Biochemist: Which surface does this nanobody cover on its target, the Sphingomonas cell wall assembly regulator SMI1?

The target sequence is: MDYRSRMMMANPPASEADIDALSAHVGAALPEDYKAFLRQASGGRVRDDKVSVPKSGDTVLNDLASATPGTEPNILEDYEMLRDMDRIPAASLPIGDDPAGNAFLLSLEPDSHGAIFFWDHEREAPDGGSRFADFSNVEKIAGSFSDFINALRA

The starting nanobody, numbered sequentially along its chain, is: QVQLQESGGGLVQPGGSLRLSCAASGRILDSDLVSWFRQAPGKEREFVAVADWDLGRTFYADSVQGRFTVSRDDAKNTVYLQMNSLKPEDTAVYYCAIVNRFRTVTGDYYWGQGTQVTVSS

Co-folded model of the target and the binder:
């Protein structure tokens, strides 16, 4: 898929070392379509940014997060902050957010590998969790990263 | 640290209009988002509207799309929410909030005190 054609502002490609660091940090393999995206653009802003979220309410996608150290928004920085209090599943990557403080999570769990979940900040439980099944504030919105990008509307 | 003060709330009949203001005491940066949220009694706080001035984009919750408009006056360091065609379900305390646009999930939000909007016949 040509991800750069969907971007209004595309960051430079991620290095293989930066892509490998994501996988190593969370202890799980990355989906091939998401790695293909990072090799084309390490985050940035999409052209069409409306996101359908049937149960939680439609929203918009801010910048997609970068794998490149020092670039904002940053996947590993957000992951570390959100894992500190078990606020997101351990086998997930925060790949973007919306203006209301919600997140889009890429699942690295075997049974939902590559799926994209909407994470609703306003519905957080104080206890958190470790797996997607532990969270009542998540909604699966795409089966893969490429499906998520292809579903964005103007 | 930026402080926000909302004003312009009040009582209005259905179909009426109000304009809310959110005055900032410090500089609003290009990296900041200024958003409107609302909370009705007994309900979860909900997103209402945001404008991304760097890219000239606006976004509205489905429930207010076409009725509400966000704007700003840079000289006055103020963000506005124009609310038209008001309905009883728009009754809520309205808040403005500011956050770094790149850290909306992990960043610190700075909230105003809120202004009450009541739509009642």

Structural biologist: It covers several strands, their adjoining loops and part of a helix. The surface is largely acidic, with a basic spot at target R45 and a nonpolar patch at target P99 and A100. All structures and binding effects here are computed, not measured. Each candidate is built on and compared with the best design so far, the reference.

Biochemist: What is the predicted effect of F102→H/T106→R/Y109→F in CDR3?

Structural biologist: Positive, so this becomes the reference. Binder T106 hydrogen-bonds to target D78, whereas arginine forms salt bridges with E72, E77 and D78 and still touches M81. Binder H102 turns packing against target D63 into a hydrogen bond, and F109 settles against target A100 and G101, which tyrosine only grazes. Positive charge plausibly suits this acidic area, but no mutation can take sole credit.

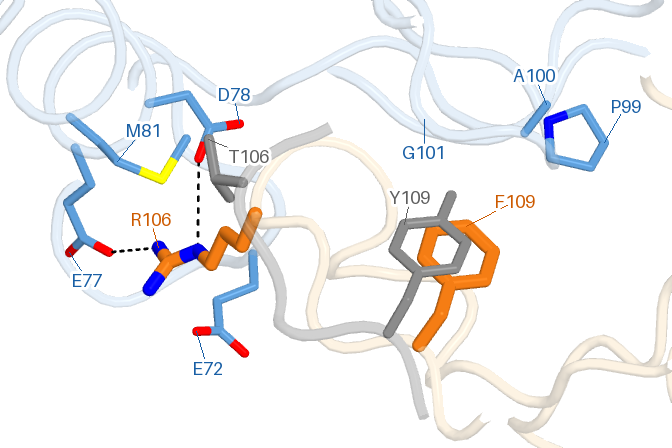
Binder T106→R/Y109→F, with old side chains gray, new ones orange, and target residues, including E72, E77, D78 and A100, blue. Throughout, dashed lines are the polar contacts of just the one model drawn; the discussion ignores those that don't recur across predictions.

Biochemist: With L33→Y/T104→S, would binding suffer?

Structural biologist: Yes, predicted binding suffers badly. In CDR1, tyrosine keeps leucine's contact with target P99 and adds a hydrogen bond to N62. Serine gains hydrogen bonds but gives up threonine's packing on P99, and binder R101 loses a hydrogen bond to target N62. Extra hydrogen bonds need not make a better interface.

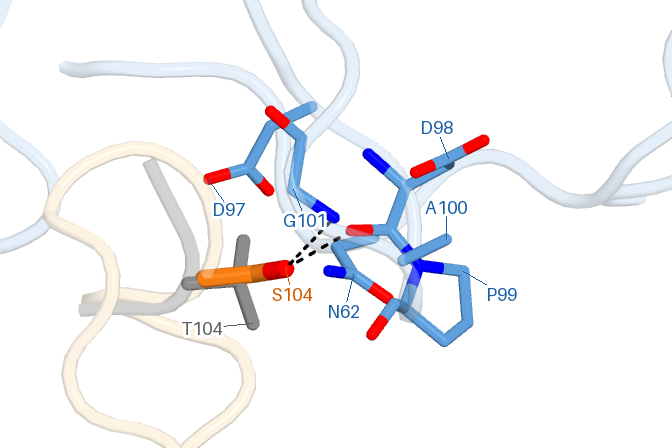
Binder T104→S beside target D97, D98, P99 and G101.

Biochemist: Is R101→L/H102→A expected to bind less well than the reference?

Structural biologist: Yes, far weaker binding is predicted. Binder R101 and H102 bond with target N62 and D63 through polar groups that leucine and alanine lack. That may be the cause, but the candidate cannot be placed reliably, so its contacts are unknown.

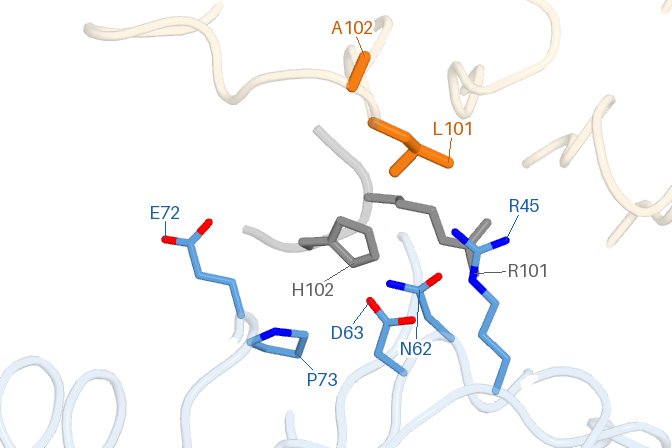
Binder R101→L/H102→A, overlaid on the reference pose, near target N62, D63, E72 and P73.

Biochemist: What does D54→E/F109→H do to predicted binding?

Structural biologist: It weakens it greatly. In the reference, CDR2's D54 pairs with target R45, and binder F109 lies against target A100 and G101. Glutamate lengthens the acid and histidine makes the ring more polar, but without a dependable structure I cannot say which matters.

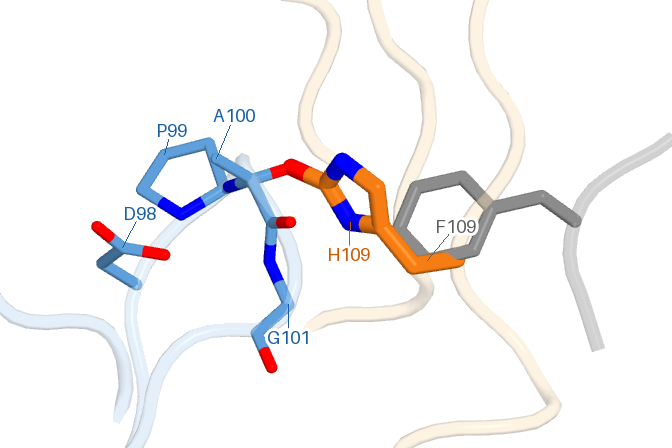
Binder F109→H beside target D98, P99, A100 and G101.

Biochemist: Would R101→L/V105→I hurt binding?

Structural biologist: Yes, severely in the prediction, and no clear binding mode emerges. Leucine cannot make arginine's side-chain bonds to target N62 and D63, while isoleucine adds bulk where valine meets target L82 and D97. R101→L also appears in an earlier setback, so isoleucine may not be to blame.

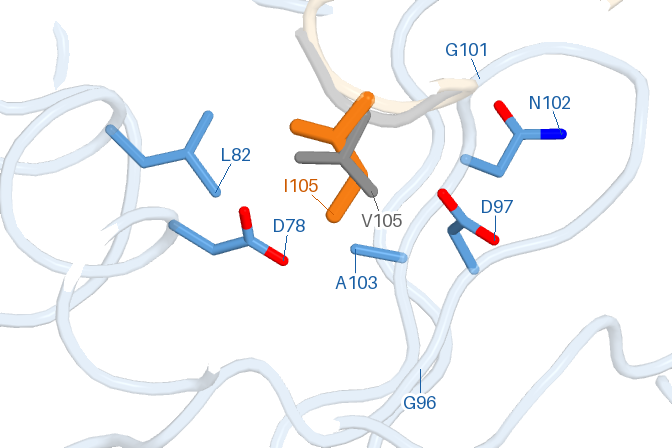
Binder V105→I among target D78, L82, D97 and G101.

Biochemist: Is weaker binding predicted for L33→R/R101→D?

Structural biologist: Yes, much weaker binding is expected, with the placement uncertain. A charge replaces the leucine resting on target P99, and an acid replaces the arginine paired with target D63. Repulsion from D63 could contribute.

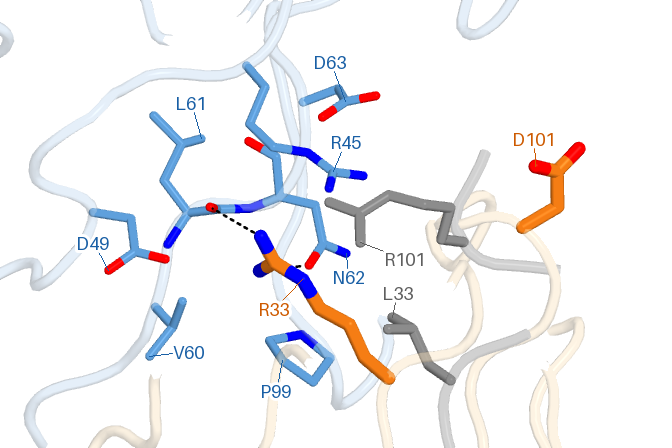
Binder L33→R/R101→D near target R45, N62, D63 and P99.

Biochemist: And the computed effect of R103→Y/T104→I, briefly?

Structural biologist: Strongly negative. Tyrosine touches target E72 but cannot keep arginine's salt bridge. Isoleucine contacts target P99 and G101 but lacks threonine's hydrogen bond to the D98 backbone. Binder H102 also loses its bond to target D63, so packing seems a poor substitute for polar contacts here.

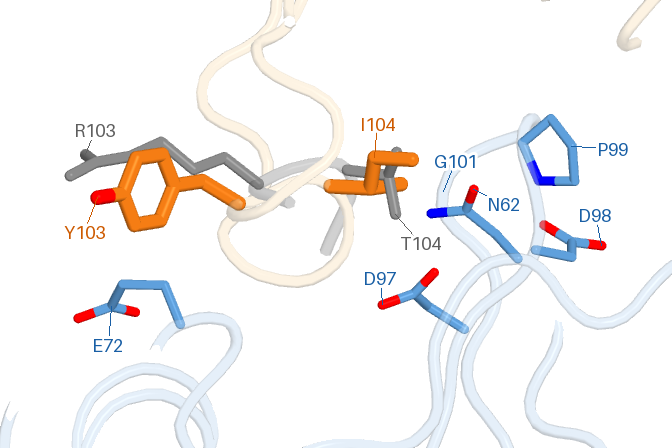
Binder R103→Y/T104→I near target E72, D98, P99 and G101.

Biochemist: Would binding suffer with R103→N alone?

Structural biologist: Yes, modelled binding drops sharply. The short, neutral asparagine hardly reaches target E72, arginine's salt-bridge partner. Binder R106 lets go of E72 too, and binder R101 loses its hydrogen bonds to target N62, suggesting that R103 also helps position the loop.

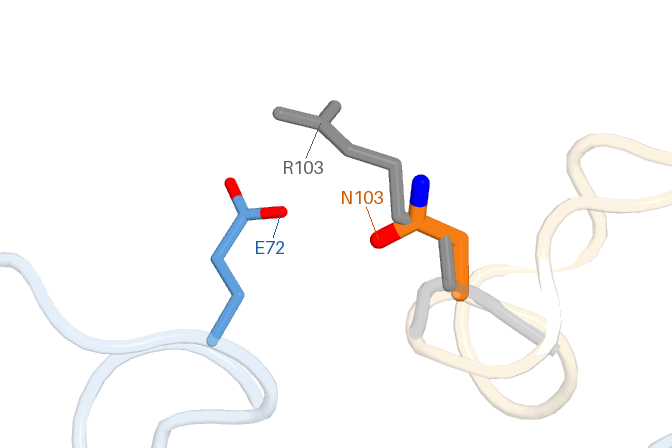
Binder R103→N beside target E72.

Biochemist: Would you anticipate L33→F/V99→S/R101→K falling below the reference?

Structural biologist: Yes, far below in predicted binding. Phenylalanine keeps contact with target P99 and adds N62, while binder position 99 remains peripheral. Lysine preserves arginine's charge and backbone hydrogen bond to target N62, but not its side-chain bonds to N62 and D63. Charge alone may be insufficient, though lysine is not tested separately.

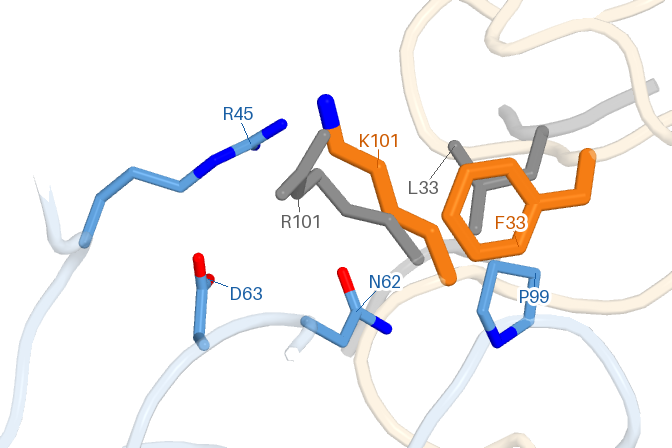
Binder L33→F/R101→K near target R45, N62, D63 and P99.

Biochemist: How does V105→L affect predicted binding?

Structural biologist: Positively, making this the new reference. Valine touches target L82 and D97, whereas the longer leucine nestles among D78, D97, G101 and A103, probably filling that recess better. Binder D52 also regains a salt bridge to target R45, and binder T104 a hydrogen bond to target D97, although binder R106 releases target E72.

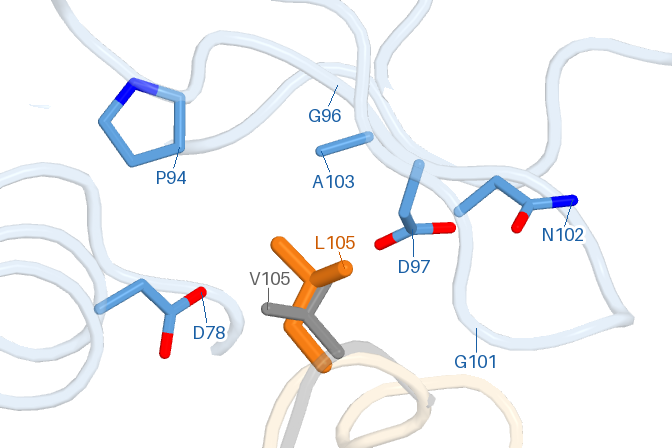
Binder V105→L among target D78, D97, G101 and A103.

Biochemist: Would D52→S/L105→G/F109→E cost any binding?

Structural biologist: Yes, a large loss is predicted, with no trustworthy arrangement to inspect. Serine removes a charge paired with target R45, glycine removes the side chain filling the recess, and glutamate puts charge where phenylalanine meets target A100 and G101. Any of these could matter.

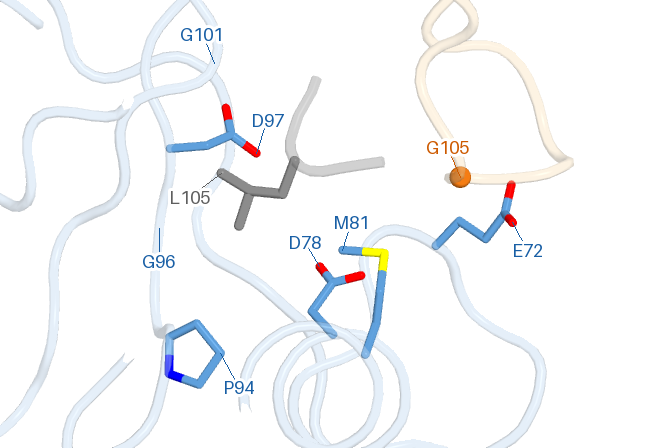
Binder L105→G, overlaid on the reference pose, near target D78, D97 and G101.

Biochemist: Is T104→W expected to bind less well?

Structural biologist: Yes, far weaker binding is expected. Threonine hydrogen-bonds to target D97 and the backbone of D98. Tryptophan lacks its hydroxyl and is probably too bulky for that spot, though the candidate's placement is unresolved.

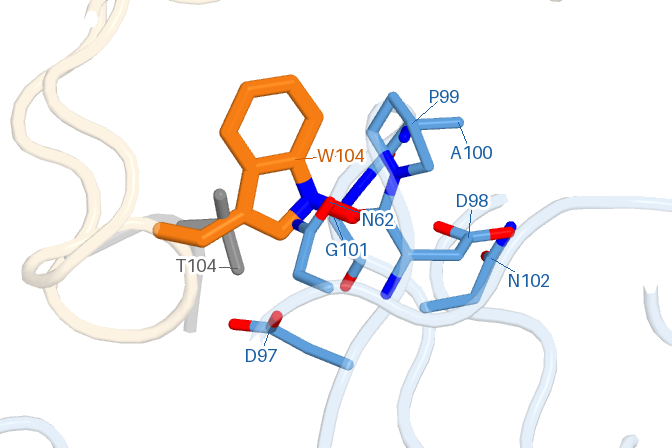
Binder T104→W beside target D97, D98 and P99.

Biochemist: What is the predicted effect of S35→K/D52→N/F59→L?

Structural biologist: Very negative. Lysine puts a long, charged chain where serine just brushes target P99, asparagine neutralizes a partner of target R45, and leucine replaces a ring lying across target K50, D58, T59 and V60. The complex is too uncertain to single out a cause.

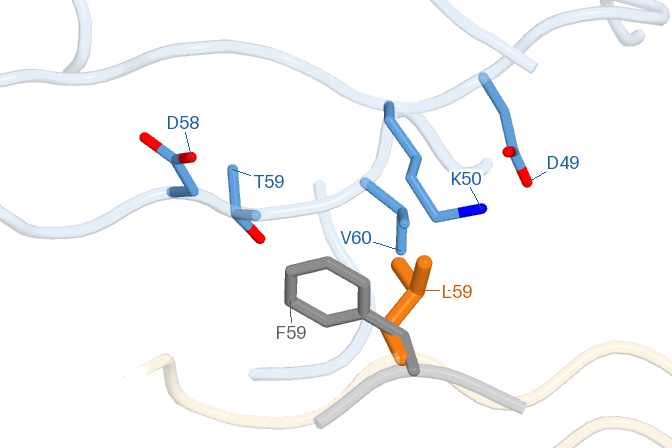
Binder F59→L, overlaid on the reference pose, near target K50, D58, T59 and V60.

Biochemist: If R101→Y is the only mutation, does binding suffer?

Structural biologist: Yes, predicted binding falls steeply, and the nanobody finds no convincing position. Arginine lies along target R45, despite their like charges, and hydrogen-bonds to target N62. A rigid aromatic ring presumably cannot reproduce that fit.

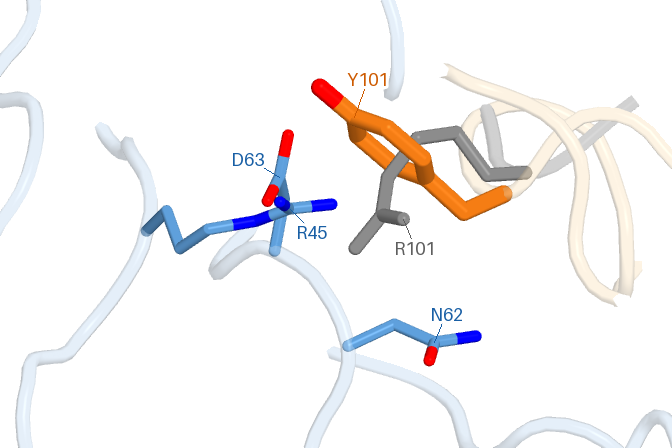
Binder R101→Y near target R45, N62 and D63.

Biochemist: Is weaker binding predicted with R57→K/R106→I?

Structural biologist: Yes, a large drop is expected. Binder R57 pairs with target D49 and hydrogen-bonds to the R47 backbone, which lysine may not manage together. Isoleucine cannot replace binder R106's salt bridges to target E77 and D78. The new contacts cannot be read reliably.

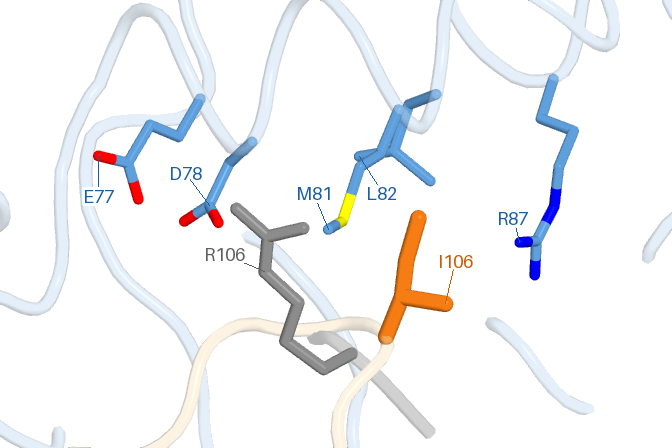
Binder R106→I near target E77, D78 and M81.

Biochemist: A verdict on the modelled effect of F59→W?

Structural biologist: Negative. Tryptophan hydrogen-bonds to target D49, keeps V60 and reaches P99, but gives up phenylalanine's packing on K50, D58 and T59. Binder D54 and L55 also lose contacts with target R45, so the larger ring may displace CDR2.

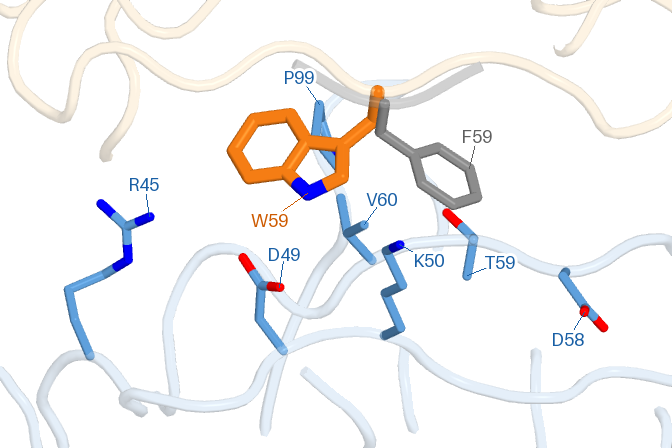
Binder F59→W among target D49, K50, V60 and P99.

Biochemist: Would binding suffer with H102→F/L105→V, restoring those starting residues?

Structural biologist: Yes, heavily, by prediction. Phenylalanine touches target D63 without histidine's hydrogen bond, valine only skims the recess, and binder T104 loses its bond to target D97. The earlier gain from leucine alone suggests that valine explains at least part of this.

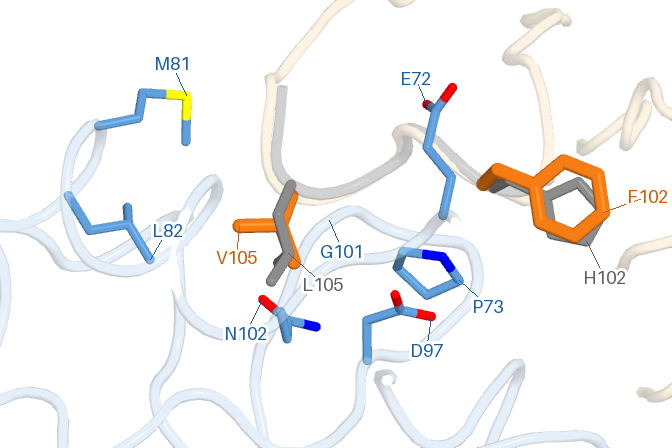
Binder H102→F/L105→V near target E72, P73, D97 and G101.

Biochemist: Should we expect F59→N/F109→T to bind less well than the reference?

Structural biologist: No, better binding is expected, and both mutations are kept. Asparagine retains phenylalanine's contacts with target K50 and V60, sheds D58 and T59, and hydrogen-bonds to D49. Threonine gives up the packing on target A100 and G101, while binder L33 and F37 gain contacts with target N62 and P99, respectively. Tryptophan at binder position 59 also bonds to target D49, and binder D54, R101 and H102 lose contacts here, so the contacts do not fully explain the gain.

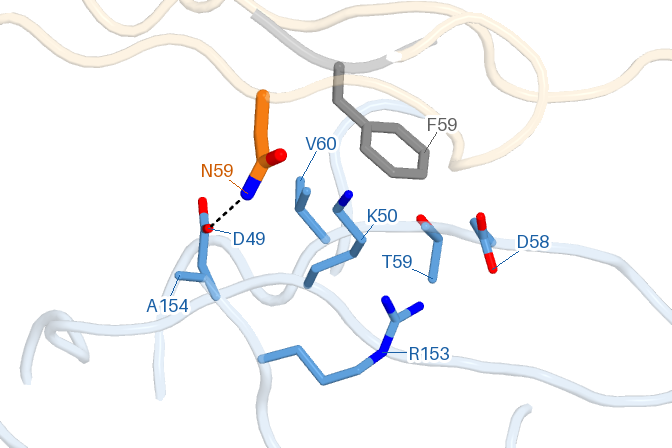
Binder F59→N beside target D49, K50 and V60.

Biochemist: Which design is best overall?

Structural biologist: That one, which carries F59→N/F102→H/V105→L/T106→R/Y109→T and is predicted to bind far better than the start.

Its sequence is: QVQLQESGGGLVQPGGSLRLSCAASGRILDSDLVSWFRQAPGKEREFVAVADWDLGRTNYADSVQGRFTVSRDDAKNTVYLQMNSLKPEDTAVYYCAIVNRHRTLRGDTYWGQGTQVTVSS

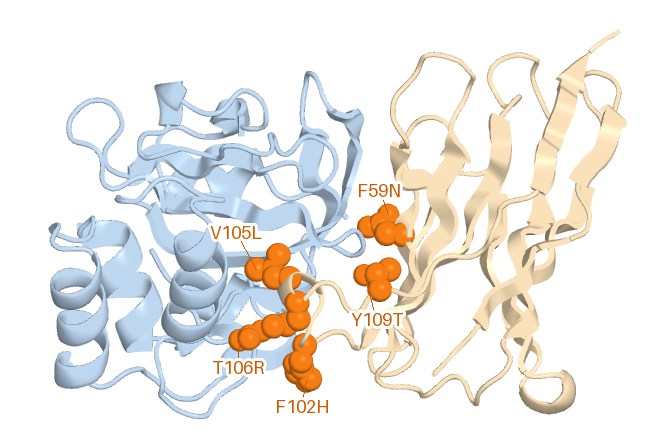
The final complex, with the target pale blue, the binder pale orange and side chains that differ from the start as orange spheres.

Biochemist: So what does this target want from a binder?

Structural biologist: The predictions favor a basic CDR3 fitted closely to the acidic surface. Single mutations support binder R101 near target N62 and D63, R103 against target E72, a small hydroxyl-bearing T104 at target D97, and leucine over valine at binder position 105. Binder H102 near target E72, and R106 against target E77 and D78, have support only from combined mutations.

Elsewhere, binder D52 and R57 complement the charges of target R45 and D49, while nonpolar binder L33, F37, F47 and V50 cover the area around target V60, P99 and A100. A compact, polar N59 paired with T109 suits the binder, so neither position needs a ring.

The predictions argue against tryptophan at binder positions 59 or 104, replacing R101 or R103, and shrinking L105. They also caution against gaining a hydrogen bond at the expense of the surrounding fit.